The target was a DUF4406 domain-containing protein from Oscillospiraceae.

Target sequence: MKIYIAGKITGDPNYKSKFNAAHLSIVYQYDVPINPALLPAGLSKADYARICFAMIDTADKVMFLPDWQESPGARLEMEYCLYTGKDIEILPVIPEV

Starting antibody Fv, numbered sequentially along each chain: VH: QVQLVQSGAEVKKPGASVKVSCKASGYRFTKNEMNWVRQAPGQGLEWIGWIYPYNGKTKYNEKFKGRVTMTRDTSISTAYMELSRLRSDDTAVYYCATINYTIKTQEYYWGQGTLVTVSS VL: DIQMTQSPSSLSASVGDRVTITCKASQNINKFVAWFQQKPGKAPKALIYSASKLQSGVPSRFSGSGSGTDFTLTISSLQPEDFATYYCQQYLWYPYTFGQGTKLEIK

Predicted structure:
Amino acid sequence: MKIYIAGKITGDPNYKSKFNAAHLSIVYQYDVPINPALLPAGLSKADYARICFAMIDTADKVMFLPDWQESPGARLEMEYCLYTGKDIEILPVIPEV
Amino acid sequence: QVQLVQSGAEVKKPGASVKVSCKASGYRFTKNEMNWVRQAPGQGLEWIGWIYPYNGKTKYNEKFKGRVTMTRDTSISTAYMELSRLRSDDTAVYYCATINYTIKTQEYYWGQGTLVTVSS
Amino acid sequence: DIQMTQSPSSLSASVGDRVTITCKASQNINKFVAWFQQKPGKAPKALIYSASKLQSGVPSRFSGSGSGTDFTLTISSLQPEDFATYYCQQYLWYPYTFGQGTKLEIK
Repeated sequence: MKIYIAGKITGDPNYKSKFNAAHLSIVYQYDVPINPALLPAGLSKADYARICFAMIDTADKVMFLPDWQESPGARLEMEYCLYTGKDIEILPVIPEV
Repeated sequence: QVQLVQSGAEVKKPGASVKVSCKASGYRFTKNEMNWVRQAPGQGLEWIGWIYPYNGKTKYNEKFKGRVTMTRDTSISTAYMELSRLRSDDTAVYYCATINYTIKTQEYYWGQGTLVTVSS
Repeated sequence: DIQMTQSPSSLSASVGDRVTITCKASQNINKFVAWFQQKPGKAPKALIYSASKLQSGVPSRFSGSGSGTDFTLTISSLQPEDFATYYCQQYLWYPYTFGQGTKLEIK
């Protein structure tokens, strides 16, 4: 199962750690993580949106991290998932390795 | 065996404050939001807000803006909800409730409730 | 705020009946609906989460269905202990909101 990770990146100094924990939890379940935190820095918001929507379209499921409602980008991704009928889950906490 | 045990009933006068406690056991207290919900006599359920015990972050229903404060003490696995400037229409049973998340499940557990009576 | 509208507001049924209670959300909430049972003088008890998943220890006669805006709770064979008030709750968008409740009376 391909699983996209959605959550707060901008304004979170720990975003790499939390996305990595989610990424590893997916791998540990023998699923395929699609992790936008691995995208190169320095792209425009429009570029990230185009890439991330394509990642979401590719994924079988989108997994929202606990802080998703604090992130304009993750809220946009939630609205996209609701509109397109995407399978979604919301994690209450960051998984432990 | 998740258990939420709340403090006892309270009687308050208008304008006072009340602080209700909720002691948790049987799960990882810091890893689950603690919600507070109230029910006025003969009425339905109303969500007040939550606290995330790990970092103390809160989200309040805007209806209670400026009057509610949620705190916790992680050393004794206890959450608190304080409601200030009490009015007679704050008379209700106050519940704590948690959603215990595992990799495979999301399970809801409720405290026994705390009656707060506000009377002149 | 998302309004959760339950119907009917009350109903009477006999032991053994199949009972269906509905809940309609004012906006798409995907599957993020829970159902609770509350008996007089008691705290609510969770029955269903994620629209259709049965909480541990809840009898299998309880089931939930729906997605998007329309949700149902079904009791396949009503038992005497099932008289209570039933609430739905959405937990996707803040503030979390409950339905007004459905009072189930046993004939």

All structures and binding changes described here were computed predictions, not measurements.

## Variant 1: heavy-chain 103

The first replacement was I to T at heavy-chain position 103, in CDR-H3, where the isoleucine only grazed target Q29. The variant outperformed the starting design in silico and was carried forward. The threonine made no steady contact, and light-chain N30 lost its packing against target L82, so the contacts did not explain the gain.

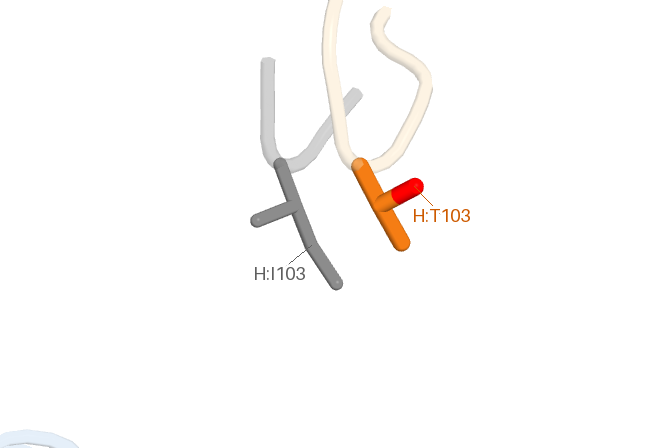
I to T at heavy-chain position 103, with the old binder overlaid on the new pose; old side chains are gray, new ones orange and target residues blue, though none is close enough to appear here. Here and below, any dashes link polar atoms that lie close in one sampled model; the text follows the consensus of the predictions, so the two can differ.

## Variant 2: heavy-chain 101, light-chain 28 and 92

This variant combined Y to T at heavy-chain position 101, N to S at light-chain position 28 and L to I at light-chain position 92. The tyrosine had rested on target P92 and the asparagine on L82, while the leucine lay against W68, M78 and L82 and hydrogen-bonded through its backbone to Q69.

The combination was predicted to be very harmful. The antibody could not be placed reliably on the target. Smaller or differently branched side chains may have spoiled the fit, but no single replacement could be blamed.

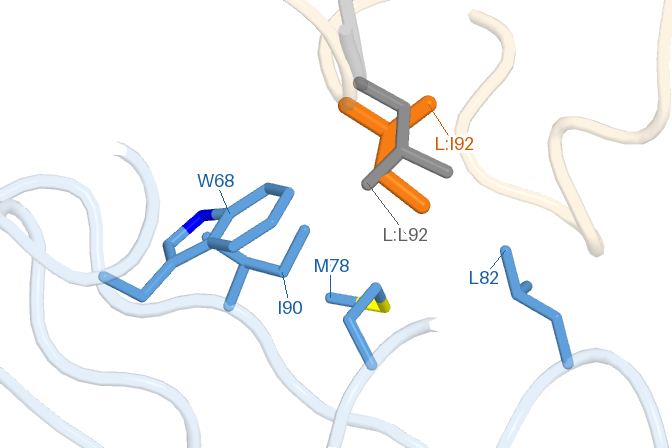
L to I at light-chain position 92, with target W68, M78, L82 and I90.

## Variant 3: light-chain 28

N to W at light-chain position 28 changed a CDR-L1 residue that touched target L82. It underperformed the best design so far by a wide margin in silico. No dependable binding pose emerged, suggesting that the bulky indole did not fit, even beside a hydrophobic leucine.

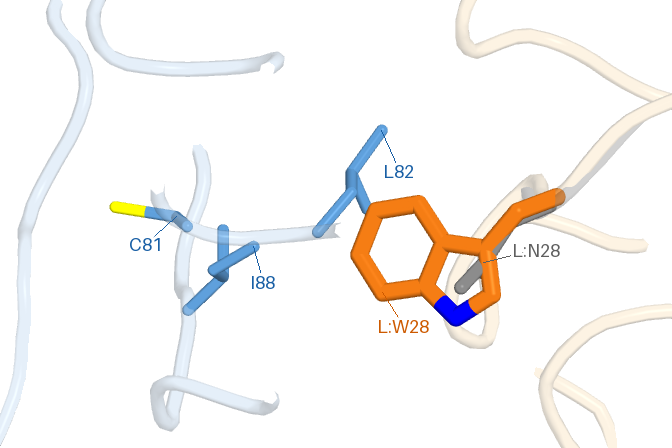
N to W at light-chain position 28, overlaid on the earlier pose, with target C81, L82 and I88.

## Variant 4: heavy-chain 31 and 106

The heavy chain received K to R at position 31 and Q to Y at position 106. The lysine had formed a salt bridge with target E96, and the glutamine had no steady partner. The pair was predicted to be harmless but no improvement, and was not kept. Arginine preserved the bridge and packed against E96, while tyrosine merely brushed target P92, apparently adding little.

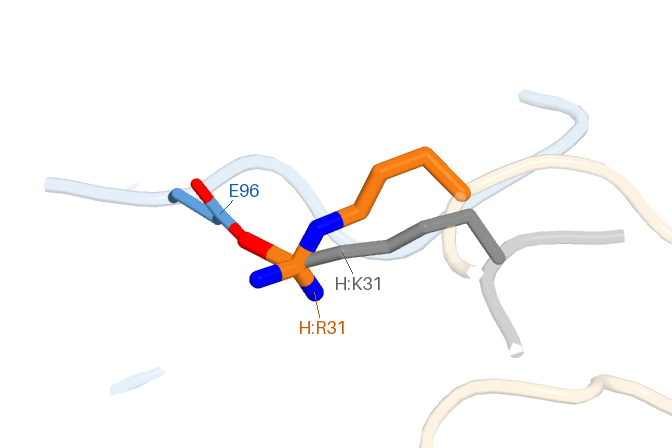
K to R at heavy-chain position 31, with target E96.

## Variant 5: heavy-chain 104, light-chain 94

K to G at heavy-chain position 104 accompanied Y to E at light-chain position 94. The lysine had no stable contact; the tyrosine met target Q69 through packing and a backbone hydrogen bond. In silico, the variant roughly matched the best design so far, which stayed in place. Glutamate kept both Q69 contacts, suggesting that they needed no ring, although light-chain K31 lost its salt bridge to target E89.

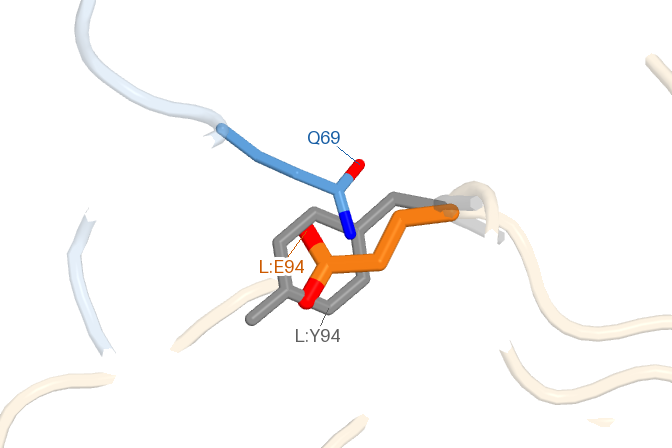
Y to E at light-chain position 94, with target Q69.

## Variant 6: heavy-chain 106

Q to Y at heavy-chain position 106 was tried alone, replacing a glutamine without a lasting contact. It was predicted to be harmless, with no gain, and was set aside. Tyrosine found no steady partner either. Elsewhere, light-chain N30 regained target L82, and light-chain K31 traded its bridge to E89 for a hydrogen bond to the I88 backbone.

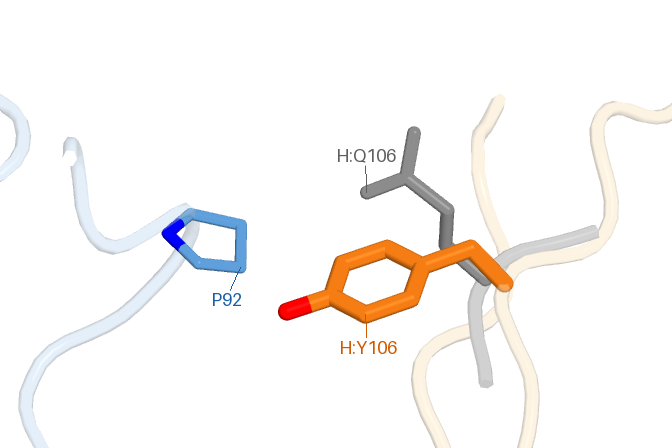
Q to Y at heavy-chain position 106, with target P92.

## Variant 7: heavy-chain 31 and 33

Two replacements fell in heavy-chain CDR-H1: K to R at position 31, which bridged to target E96, and E to Y at position 33, which lacked a steady contact. Together they were predicted to be helpful, and both were retained.

Arginine bridged to and packed against E96, and the new tyrosine lay on target P66. Heavy-chain R28 gained a bridge to E96, and heavy-chain Y52 and K57 gained packing against I94 and E70, respectively, while light-chain N28 left L82. Aromatic rings stack well on proline, and the arginine had brought no gain in variant 4, so tyrosine was the likelier contributor, though it was never tested alone.

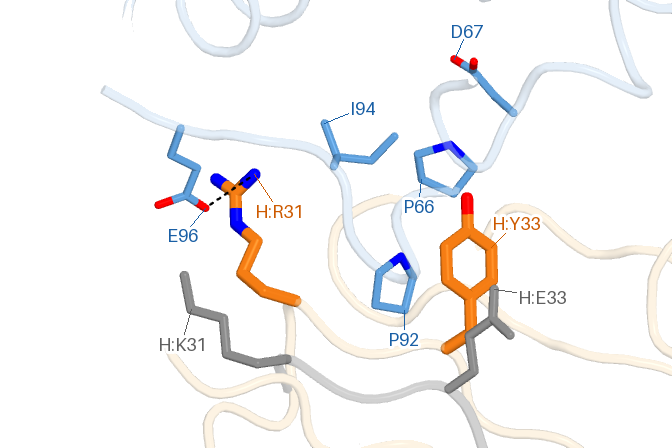
K to R at heavy-chain position 31 and E to Y at position 33, with target P66, D67, P92, I94 and E96.

## Variant 8: heavy-chain 101, light-chain 30 and 94

Y to F at heavy-chain position 101 came with N to G at light-chain position 30 and Y to S at light-chain position 94. On the target, the first had touched P92 and V93, the second L82 and I88, and the third Q69. The variant underperformed severely in silico.

Phenylalanine held only P92, glycine scarcely reached L82, and serine kept just the backbone hydrogen bond to Q69. Light-chain K31 also lost its bonds to target I88 and E89. Several small losses probably added up.

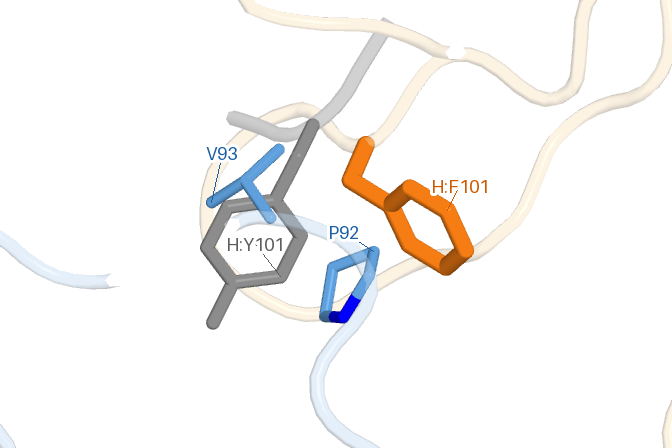
Y to F at heavy-chain position 101, with target P92 and V93.

## Variant 9: heavy-chain 99, light-chain 93

The replacements were I to Y at heavy-chain position 99, which skimmed target P92, and W to Q at light-chain position 93, which covered target W68, M78, E79 and L82. They were predicted to be strongly harmful, and the pose became uncertain. A flexible amide was probably a poor substitute for an indole on this largely hydrophobic helical surface, though crowding by the tyrosine was also possible.

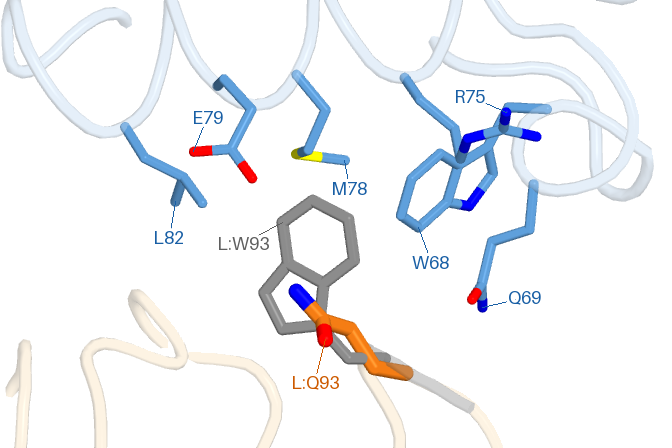
W to Q at light-chain position 93, with target W68, Q69, R75, M78, E79 and L82.

## Variant 10: heavy-chain 52, light-chain 92 and 93

Y to F at heavy-chain position 52 joined L to F at light-chain position 92 and W to Y at light-chain position 93. The old tyrosine had touched target I94, and the CDR-L3 pair shared W68, M78 and L82. In silico, the variant greatly underperformed the best design so far. With no reliable pose, the cause stayed open, but the helical patch may have required particular shapes as well as hydrophobicity.

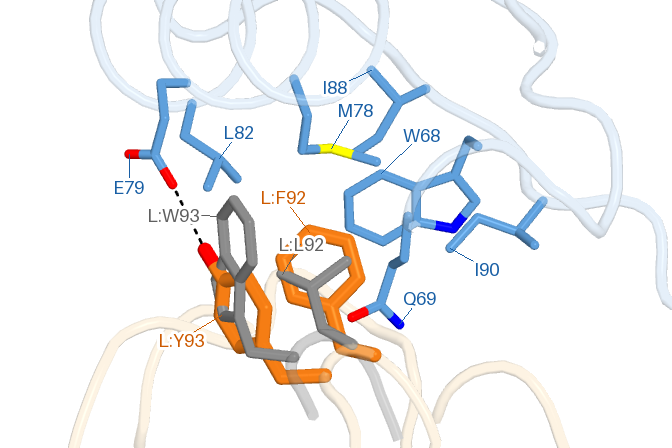
L to F at light-chain position 92 and W to Y at position 93, with target residues including W68, M78 and L82.

## Variant 11: heavy-chain 33 and 57, light-chain 31

This variant carried Y to E at heavy-chain position 33, K to L at heavy-chain position 57 and K to R at light-chain position 31. The tyrosine had covered target P66. The heavy-chain lysine bridged to E70, close to the like-charged K8, and the light-chain lysine bonded to E89 and the I88 backbone.

The set was predicted to be highly harmful, and no trustworthy complex resulted. Losing both the ring on P66 and the charge facing E70 was a plausible cause, although the arginine could not be cleared.

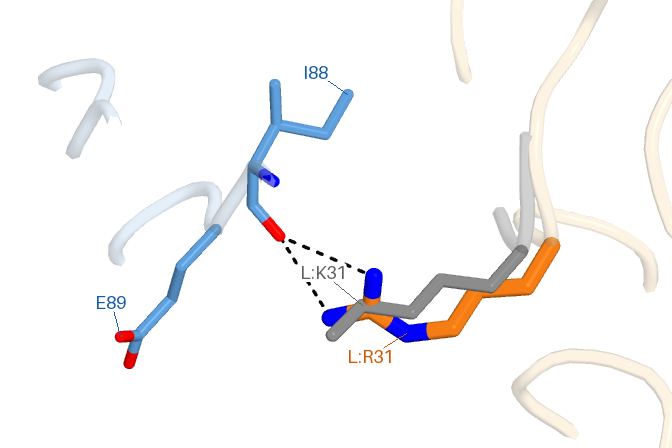
K to R at light-chain position 31, with target I88 and E89.

## Variant 12: heavy-chain 106

Q to Y at heavy-chain position 106 recurred in a design whose glutamine now lay against target P92. It was again predicted to be harmless without helping, and was not adopted. Tyrosine packed on the same proline, apparently an even exchange.

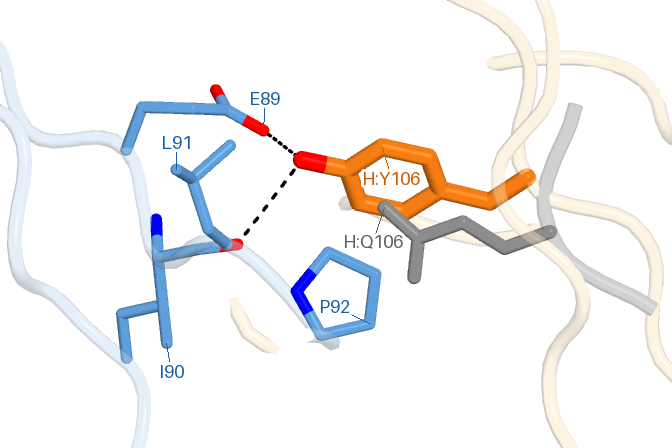
Q to Y at heavy-chain position 106, with target E89, I90, L91 and P92.

## Variant 13: heavy-chain 106, light-chain 32 and 94

Q to Y at heavy-chain position 106 was combined with F to I at light-chain position 32 and Y to E at light-chain position 94. The glutamine had touched target P92, the phenylalanine the strand from I88 to I90, and the tyrosine Q69. This variant outperformed the best design so far in silico and took its place.

Heavy-chain Y106 now packed against E89 and P92 and hydrogen-bonded to E89 and the I90 backbone, while heavy-chain Y101 gained L91. Light-chain I32 kept I88 and I90, and light-chain E94 hardly reached Q69. Light-chain N28 and N30 gained hydrogen bonds to the target backbone at L82 and K86, respectively, as light-chain K31 released I88 and E89. The smaller isoleucine may have made room for the tyrosine along the strand, but its effect was not isolated.

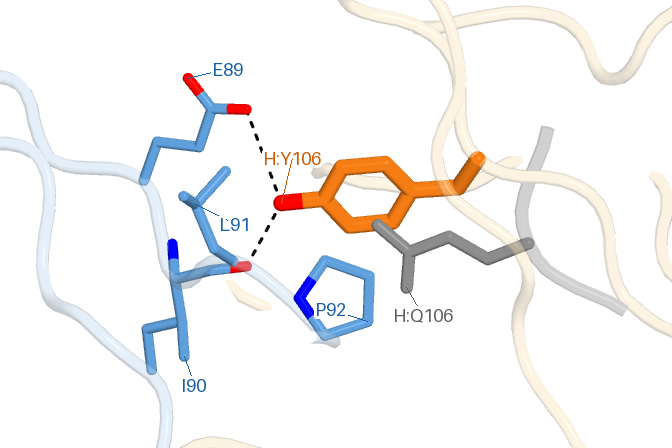
Q to Y at heavy-chain position 106, beside target E89 through P92.

## Variant 14: heavy-chain 99 and 106

In heavy-chain CDR-H3, I to V at position 99 was paired with Y to F at position 106. Both old residues touched target P92, and the tyrosine also engaged E89 and I90. The pair was predicted to be helpful and was kept. Both new side chains packed only against P92. The tyrosine's hydrogen bonds therefore seemed dispensable, though the contacts left the improvement unexplained.

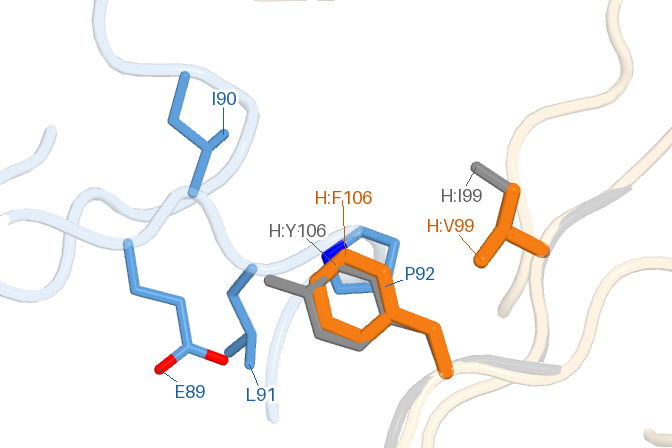
I to V at heavy-chain position 99 and Y to F at position 106, with target E89 through P92.

## Variant 15: heavy-chain 33, light-chain 53 and 91

Y to D at heavy-chain position 33 came with K to A at light-chain position 53 and Y to R at light-chain position 91. The old residues had, respectively, covered target P66, sat near the like-charged K61 and grazed I90. The variant underperformed markedly in silico.

Aspartate and alanine made no steady contact, and arginine still only grazed I90. Heavy-chain K57 moved away from target K8 and stopped packing against E70. Lost packing, or the two new charges, probably outweighed any relief from repulsion.

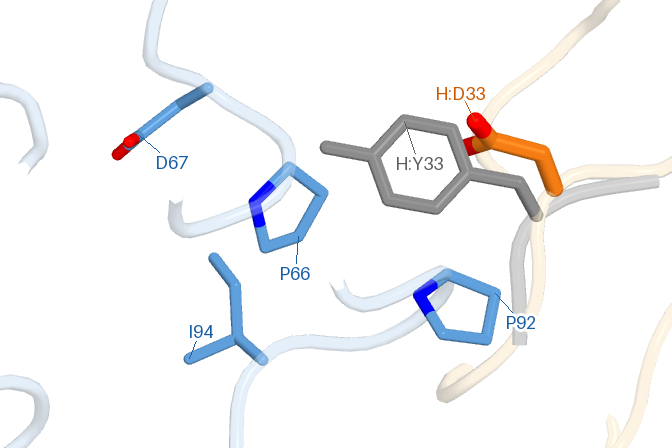
Y to D at heavy-chain position 33, with target P66, D67, P92 and I94.

## The resulting design

Variant 14 was the overall best, far outperforming the start in silico with a confidently predicted interface. Its new residues were heavy-chain R31, Y33, V99, T103 and F106, and light-chain I32 and E94.

Final sequence: VH: QVQLVQSGAEVKKPGASVKVSCKASGYRFTRNYMNWVRQAPGQGLEWIGWIYPYNGKTKYNEKFKGRVTMTRDTSISTAYMELSRLRSDDTAVYYCATVNYTTKTFEYYWGQGTLVTVSS VL: DIQMTQSPSSLSASVGDRVTITCKASQNINKIVAWFQQKPGKAPKALIYSASKLQSGVPSRFSGSGSGTDFTLTISSLQPEDFATYYCQQYLWEPYTFGQGTKLEIK

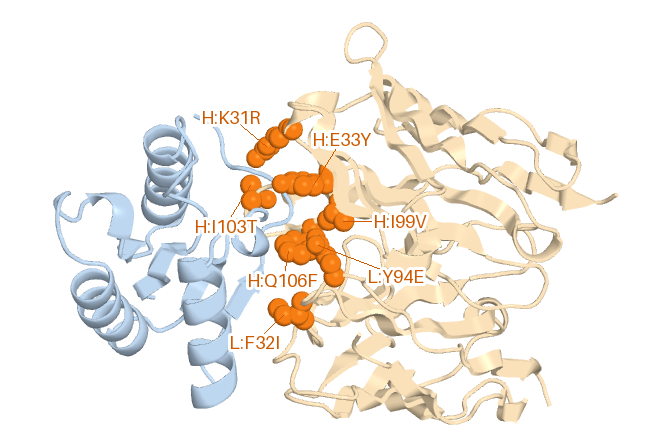
The final complex, with the target pale blue, the binder pale orange and side chains that differ from the start as orange spheres.

The predictions favored close packing on two parts of the target. Light-chain L92 and W93 covered the helical patch of W68, M78 and L82. Aromatic and small aliphatic heavy-chain residues met the loops: Y33 on target P66, Y52 on I94, and V99, Y101 and F106 around P92. Between these regions, light-chain I32 fitted the target strand at I88 and I90, and light-chain N28 and N30 offered compact amides to the target backbone. Positive side chains suited the surrounding acids, with heavy-chain R28, K57 and K104 pairing with target E96, E70 and D31, and light-chain K31 with D87.

The predictions disfavored tryptophan at light-chain position 28. They also disfavored every variant that altered light-chain L92 or W93, or heavy-chain Y33 or Y101, although those replacements always came with others. Heavy-chain position 106 and light-chain position 94 left more room for variation, with an outcome that appeared to depend on the accompanying replacements.